# A nanobody against a Lachnospiraceae MerR family regulator

The surface in question is a patch of helices and loops, assembled from two separate stretches of a MerR family transcriptional regulator from Lachnospiraceae. The binder is a 124-residue nanobody, numbered sequentially along its chain.

Target sequence, possibly one domain of the protein: MNKKPMTVHEVVNLTGITARTLHYYDEIGLLKPSIVTEARYRLYTEEDLIRLQEILFFREVGFALKEIKKLLDAPHYNRSEALERHLSILEAQKERIDAIIALIKNEINGGKKSCFYCFFAI

Starting nanobody: QVQLVESGGGLVQTGDSLRLSCAASGRLSGIYIMGWFRQAPGKERELVAAINLRGGSTYYADFAKGRFTISRDNAKNMLYLRMSSLKPEDTAVYYCAASQIEDGPSRIEYYGYWGQGTQVTVSS

Here is the predicted structure of the unmutated complex.
């Protein structure tokens, strides 16, 4: 349960994001280290790492950084609602992609008489 | 975590066209921008072109406008640079690069992942 603050190098090793990315997150106010020493070393507390985990998760599922910042900074942020909205969008996209895949497979497997090029042949 | 491998370089003549390819692998969902950079002997590495992966918007250095086209094949995780009307001054090592930062497509310091480069030589 001891939650020693992490250095930039430790966060980089843990998460695989670059030190430049962490500095960028600080610059745009997406993630600021809670502790800055008198020597100017950035230290990330457990709360900072929880926020970083949220940032990385929303990156993984396709949110833009500006969207993530707005979402996490909103006074009425609701993680479940945000995820449900995004899931619905992704499911709709998947259904469209699945339909396109089915059309292509039909053309490949047996649609030669109705192929696109045959339709436009002169 | 992200690997980039360039190919398609070589020796060509002035006026020729050439297509560079970059195969991307690893955890790509965190990448916002991909780009091509080049470095001629004795010169600093410079942006050629970049593409935003979230909407496909493109950015070109002035010397590349009208001659070079960046494009991407999402199905194969490939980034391309089509170079036409090549000149001897285009001779350089060309690098594929990727950024976890959604802004600053020309900011070389934002690109955290790099390929090993492919040589392009344009003879007179």
């Amino acid at each position: 349960m001891n939650k020693k603050p992490m250095t930039v190098h430790e966060v980089v090793n843990l998460t695989g994001i670059t030190a430049r990315t962490l500095h960028y997150y600080d610059e745009i106010g997406l993630l600021k280290p809670s502790i800055v020493t008198e020597a100017r070393y950035r230290l990330y507390t457990e709360e900072d790492l929880i926020r970083l985990q949220e940032i990385l998760f929303f990156r993984e599922v396709g949110f833009a950084l500006k969207e993530i910042k707005k979402l996490l900074d909103a006074p009425h942020y609701n993680r479940s609602e945000a995820l449900e909205r995004h899931l619905s969008i992704l499911e709709a996209q998947k259904e469209r992609i699945d339909a396109i895949i089915a059309l292509i497979k039909n053309e490949i497997n047996g649609g030669k008489k109705s192929c696109f090029y045959c339709f436009f042949a002169i | 975590q992200v690997q980039l491998v360039e190919s398609g370089g070589g020796l060509v003549q002035t006026g020729d066209s050439l297509r560079l390819s970059c195969a991307a692998s690893g955890r790509l969902s965190g990448i916002y921008i991909m780009g091509w950079f080049r470095q001629a002997p004795g010169k600093e590495r410079e942006l050629v072109a970049a593409i935003n992966l979230r909407g496909g918007s493109t950015y070109y250095a002035d010397f590349a406008k009208g001659r070079f086209t960046i494009s991407r094949d999402n199905a194969k995780n490939m980034l391309y640079l089509r170079m036409s009307s090549l000149k001897p001054e285009d001779t350089a090592v060309y690098y594929c690069a990727a950024s976890q930062i959604e802004d600053g497509p020309s900011r070389i310091e934002y690109y955290g992942y790099w390929g090993q480069g492919t040589q392009v030589t344009v003879s007179s």

One stretch of the target runs from T15 to Y24, with G16, I17 and T18 in a loop. The other runs from R59 to K66, with a loop at G62, F63 and A64. All structures and binding outcomes here are computed, and none is measured. Each design is compared with its parent, the best design up to that point. The starting nanobody cannot be placed on the target with confidence.

## CDR2 and the far end of CDR3

Applied to the starting nanobody, R54->N in CDR2 is predicted to be detrimental to binding. The substitution trades a long, positive side chain for a short, neutral amide. Neither version settles into a reliable pose, so contacts cannot explain the difference, and R54 stays.

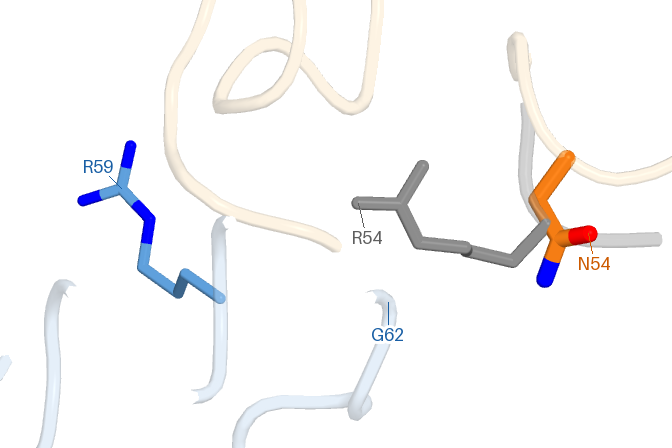
R54->N near target R59 and G62, with the old side chain in gray, the new one in orange and target residues in blue. Dashes in these pictures mark polar contacts in a single prediction; only those that persist from model to model count as bonds in the text.

Relative to the parent, G112->D in CDR3 is predicted to favor complex formation. The nanobody now has a credible pose, in which D112 hydrogen bonds to target T18, forms a salt bridge with target R20 and packs against both. A short carboxylate suits a hydroxyl and a guanidinium lying side by side, and probably supplies an anchor that glycine cannot. This design becomes the parent.

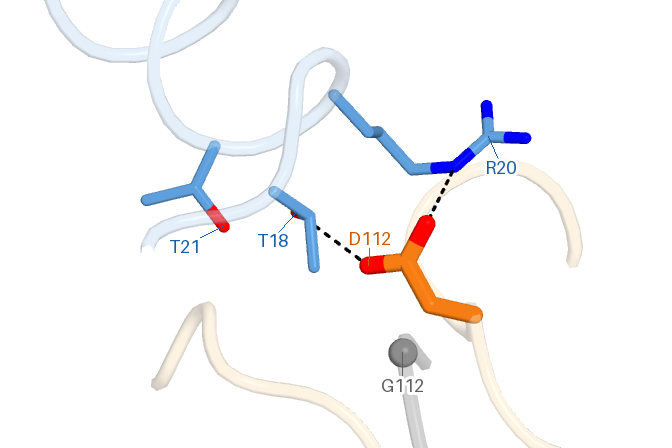
G112->D beside target T18, R20 and T21.

There is reason to expect that D112->L makes binding much weaker. Leucine is close to aspartate in size, but can make neither the hydrogen bond to target T18 nor the salt bridge to R20, and the pose becomes uncertain again. Filling the space is apparently not enough, so D112 is kept.

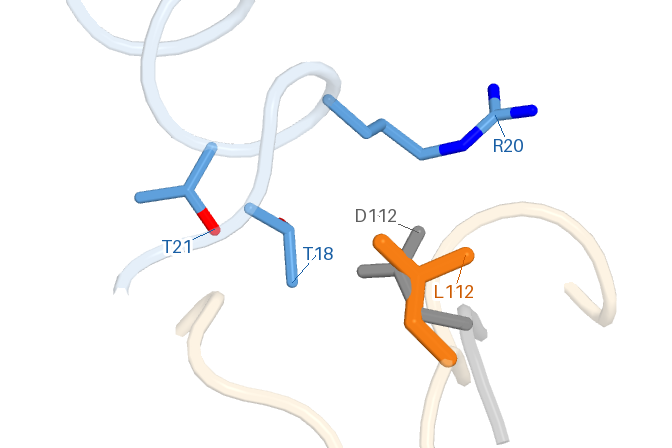
D112->L with target T18, R20 and T21.

## CDR1 and CDR3 across the two target loops

The Y32->W + Y110->H design, modelled with the target, appears to be a stronger binder. In CDR1, Y32 packs only against target R59, whereas W32 also covers G62, F63 and A64. In CDR3, H110 rests on target Y24 as the tyrosine did. Elsewhere, binder Q100 gains packing on target I17, binder E102 on A64, and binder R107 forms a salt bridge with target E27. The broad indole lying across a loop is an attractive explanation, but the substitutions arrive together and cannot be credited separately. Both are carried forward.

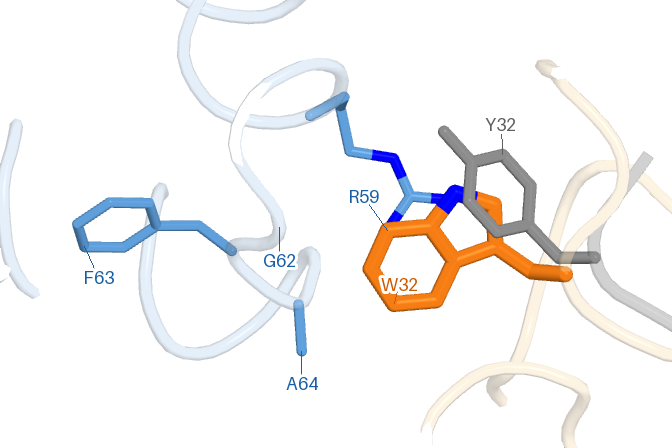
Y32->W with target R59, G62, F63 and A64.

With Q100->I + Y113->N in place, the binder is predicted to fall far below the parent. Binder Q100 ties the two target stretches together: it hydrogen bonds to the backbone of G16 and T18 and to T21, packs on I17, and uses its own backbone to bond to R59. Isoleucine cannot replace the amide's hydrogen bonds, while N113 removes the ring that packs on target T18. No dependable pose remains, and either loss could contribute. The parent stands.

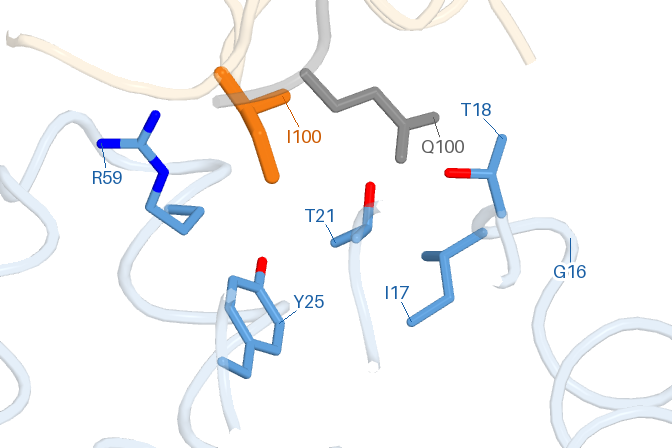
Q100->I among target G16, I17, T18, T21, Y25 and R59.

In this binder, G30->L + R107->K is predicted to benefit binding. G30 in CDR1 has no lasting contact, whereas L30 packs against target G16 and I17, a natural place for an aliphatic side chain. K107 gives up the arginine's salt bridge to target E27 and finds no steady partner. That bridge therefore looks dispensable, and the new packing may outweigh it, though neither substitution is tested alone. This design is the new parent.

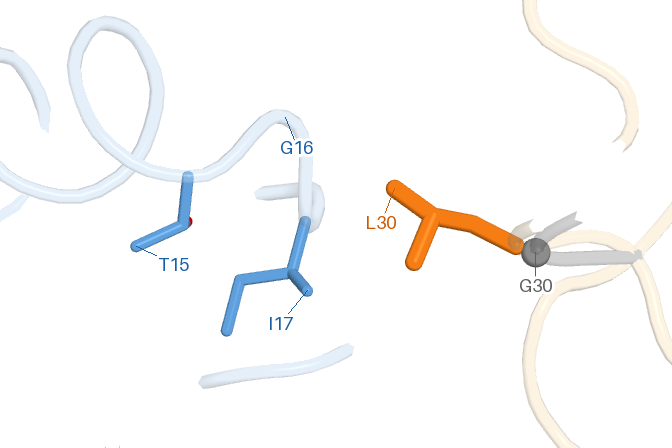
G30->L next to target T15, G16 and I17.

## The middle of CDR3 and its neighbors

Compared with the parent, I101->T + D103->Y seems to disfavor the modelled complex. Binder I101 packs on target T21 and Y24, while the smaller T101 touches Y24 and L65 instead. Binder D103 packs on Y24 and hydrogen bonds to it; Y103 keeps the packing and reaches K66, but loses the bond. Binder D112 picks up a hydrogen bond to target T21, yet the new contacts apparently do not repay what is lost. Neither substitution is kept.

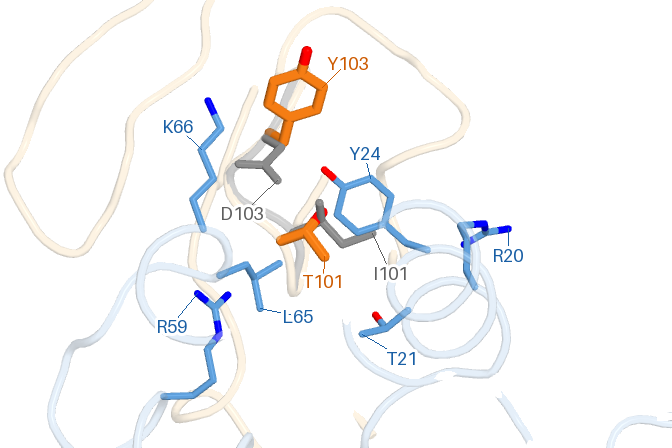
I101->T + D103->Y with target R20, T21, Y24, R59, L65 and K66.

We can expect D103->I to make binding much weaker. Isoleucine still packs on target Y24 but cannot hydrogen bond to it. The effects also spread: binder W32 loses target G62 and F63, and binder E102 loses its salt bridge to R59, although the backbone of binder L30 gains a hydrogen bond to R59. As this is a lone substitution, it suggests that the aspartate helps seat the wider interface. D103 stays.

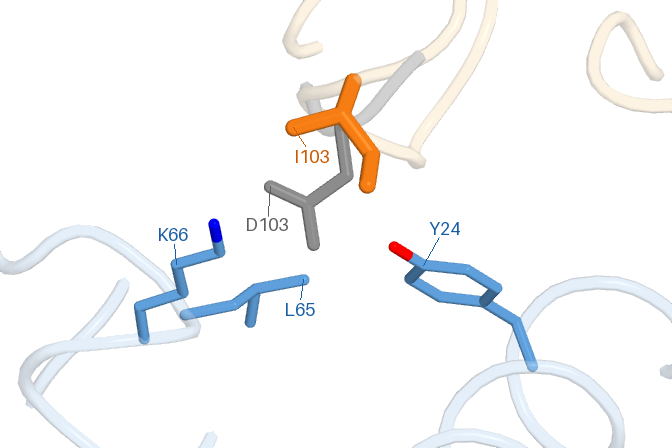
D103->I near target Y24, L65 and K66.

Modelled in complex, D103->A + D112->S looks like a far weaker binder. A103 only grazes target Y24, and S112 keeps packing on T18 but loses the hydrogen bond there and all contact with R20. Binder W32 comes away from target G62, F63 and A64. A backbone hydrogen bond from binder L30 to R59 and packing of binder Q100 on T18 do not compensate. With both carboxylates gone at once, the cost cannot be apportioned, and the parent is retained.

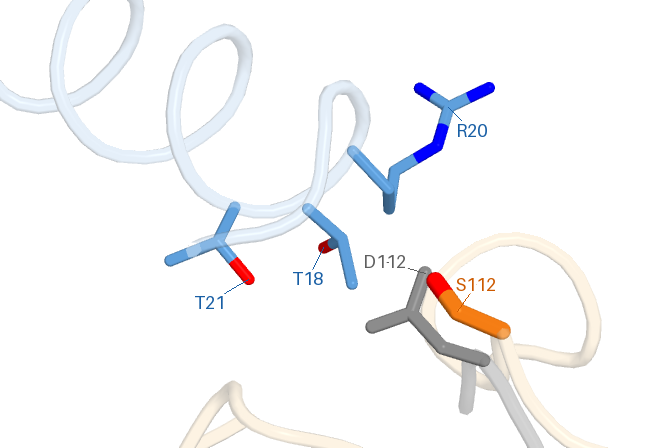
D112->S beside target T18, R20 and T21.

Carrying D103->E + Y113->A, the binder is predicted to underperform the parent. E103 preserves the hydrogen bond to target Y24, but its packing moves to K66. A113 no longer holds contact with T18, and binder W32 again loses the G62 to A64 loop. The decline is milder than with isoleucine at 103, consistent with the hydrogen bond being useful. Either the longer acid or the missing ring could account for it, and neither change is adopted.

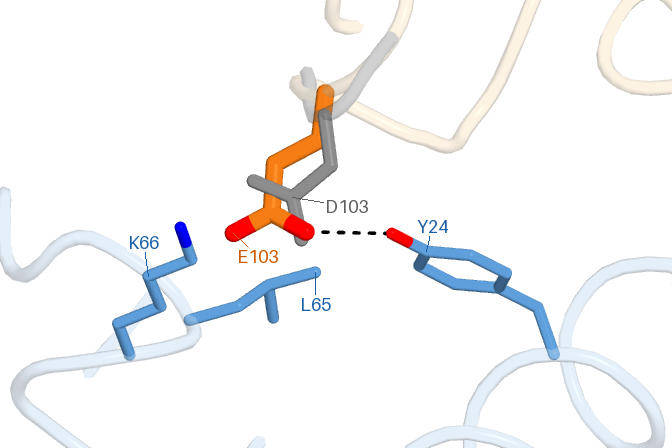
D103->E with target Y24, L65 and K66.

Applied to the parent, Q100->T + E102->Q is predicted to be very detrimental to binding. Binder E102 forms a salt bridge with target R59, packs on A64 and L65, and hydrogen bonds to the L65 backbone. Glutamine keeps its shape but lacks its charge, and threonine is probably too short to span the partners of Q100. These look like conservative changes, yet together they leave the nanobody without a trustworthy placement. Both are discarded.

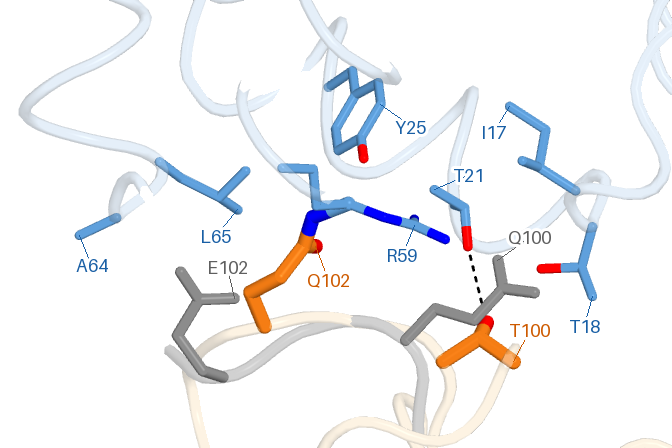
Q100->T + E102->Q among target I17, T18, T21, Y25, R59, A64 and L65.

Against the parent, I101->K + D103->M is predicted to strongly disfavor complex formation. Lysine puts a positive charge where isoleucine packs on target T21 and Y24, not far from R20, and methionine removes the carboxylate that bonds to Y24. Both are plausible liabilities, but the pose is too uncertain to read new contacts from. The parent is unchanged.

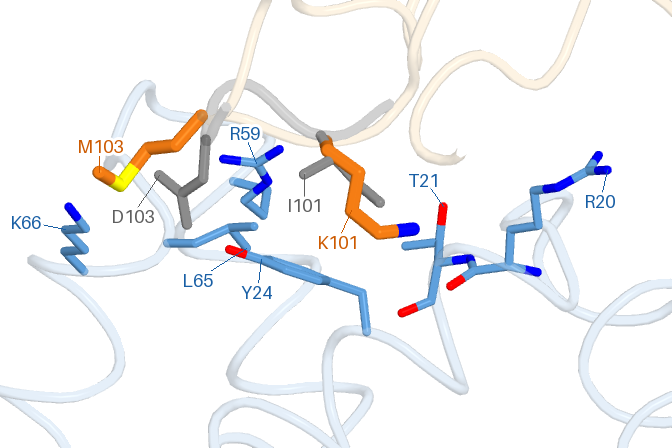
I101->K + D103->M laid onto the parent's pose, with target R20, T21, Y24, R59, L65 and K66.

E102->W is expected to make binding much weaker. The tryptophan makes no steady contact, so the glutamate's interactions with target R59, A64 and L65 all disappear. Binder W32 also loses G62, F63 and A64, and a new salt bridge from binder R54 to target E60 does not rescue the design. An arginine and a backbone amide seem to call for an acid here, and E102 is kept.

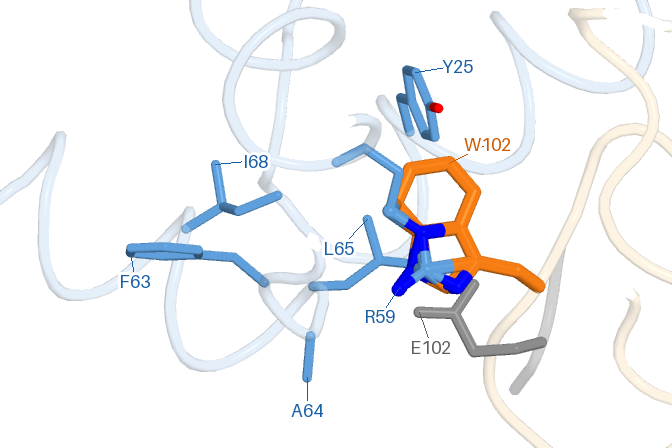
E102->W with target Y25, R59, F63, A64, L65 and I68.

The modelled R27->G + D103->M design appears to bind much more weakly. R27 in CDR1 only brushes target T15 and G16, and glycine loses even that. M103 packs on Y24 without a hydrogen bond, while binder W32 loses G62 and F63 and binder E102 loses its salt bridge to R59. The resemblance to D103->I points toward position 103, though a contribution from G27 cannot be excluded. Neither is carried forward.

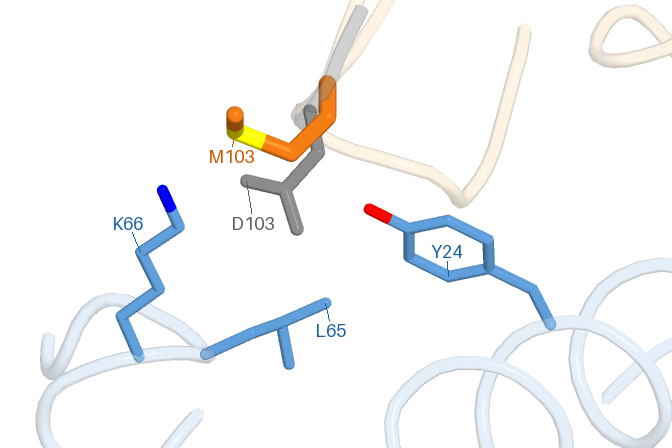
D103->M near target Y24, L65 and K66.

## Around target R59

With W32->Y + H110->Y restoring the original tyrosines, the binder is predicted to trail the parent. Y32 packs on target R59 and hydrogen bonds to it, but leaves G62, F63 and A64 uncovered, while Y110 still rests on Y24. Binder R54 gains a hydrogen bond to the R59 backbone, and binder E102 loses its salt bridge. This supports the tryptophan and histidine as a pair, without separating them, and both stay.

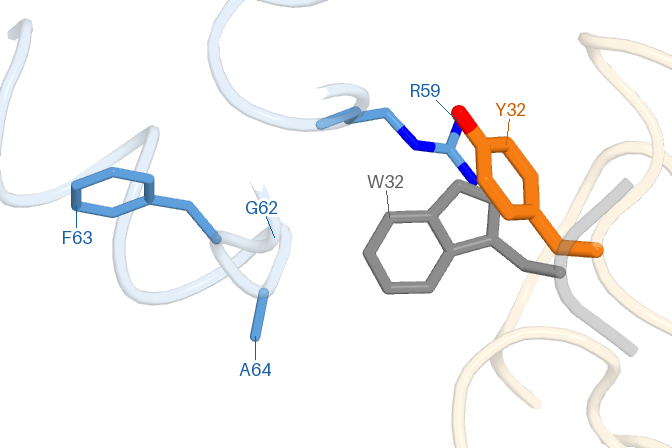
W32->Y with target R59, G62, F63 and A64.

Applied to the current parent, R54->N is predicted to be detrimental, as it was at the start. Neither side chain makes steady contact with the target, although binder W32 loses its packing on G62 and A64. The effect may be indirect, since contacts at position 54 do not explain it. R54 is retained.

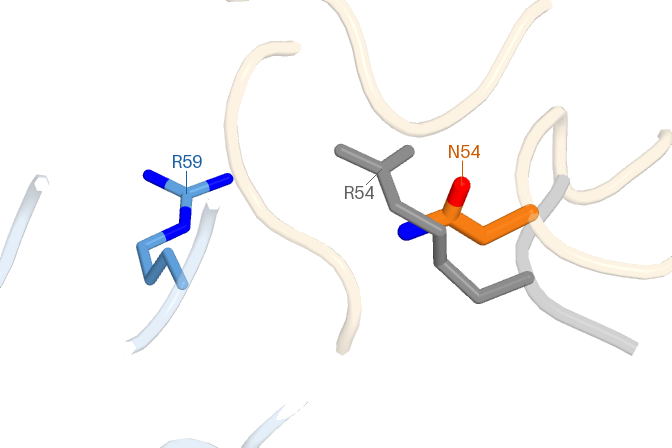
R54->N near target R59.

Relative to the parent, Q100->S + E109->Y is predicted to disfavor complex formation heavily, and no reliable pose emerges. Serine is polar but probably too short to reproduce the glutamine's network. Binder E109 bonds to target R20 through its backbone, which tyrosine could in principle also do, but the acid near that arginine is lost. Every design that replaces Q100 loses its pose, though each also carries a second substitution. The parent stands.

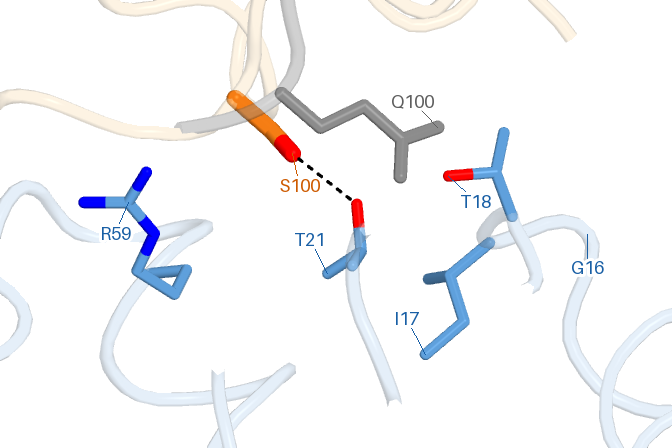
Q100->S among target G16, I17, T18, T21 and R59.

## The assembled interface

The best design overall carries G30->L + Y32->W + R107->K + Y110->H + G112->D. It is predicted to bind far better than the starting nanobody, with a moderately confident interface.

Final sequence: QVQLVESGGGLVQTGDSLRLSCAASGRLSLIWIMGWFRQAPGKERELVAAINLRGGSTYYADFAKGRFTISRDNAKNMLYLRMSSLKPEDTAVYYCAASQIEDGPSKIEHYDYWGQGTQVTVSS

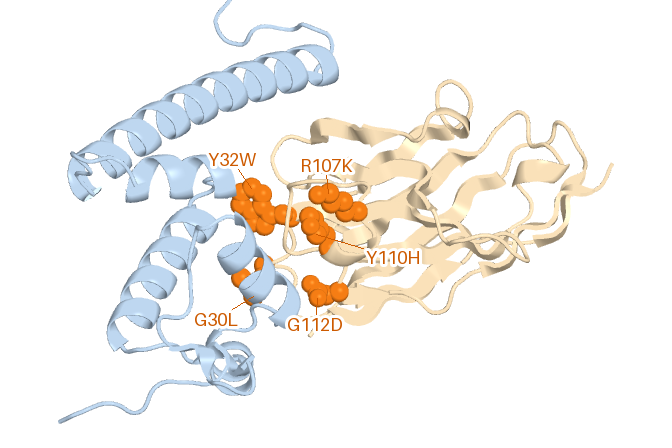
The whole final complex, with the target in pale blue, the binder in pale orange and side chains that differ from the start as orange spheres.

The predictions favor acids at three CDR3 positions: D112 against target T18 and R20, D103 against Y24, and E102 against R59 and the L65 backbone. These have the clearest support, since replacing each on its own costs a great deal. They also favor a long amide, Q100, linking the G16 to T21 stretch with R59, although that evidence comes from paired substitutions.

Around this polar core, the favored design packs binder L30 on target G16 and I17, W32 across R59 and the G62 to A64 loop, I101 on T21 and Y24, H110 on Y24 and Y113 on T18. It keeps E109, whose backbone meets R20, and R54, whose role is unexplained. The predictions argue against swapping the core acids for hydrophobic side chains, shortening Q100, or accepting new peripheral contacts at the expense of those central hydrogen bonds and salt bridges.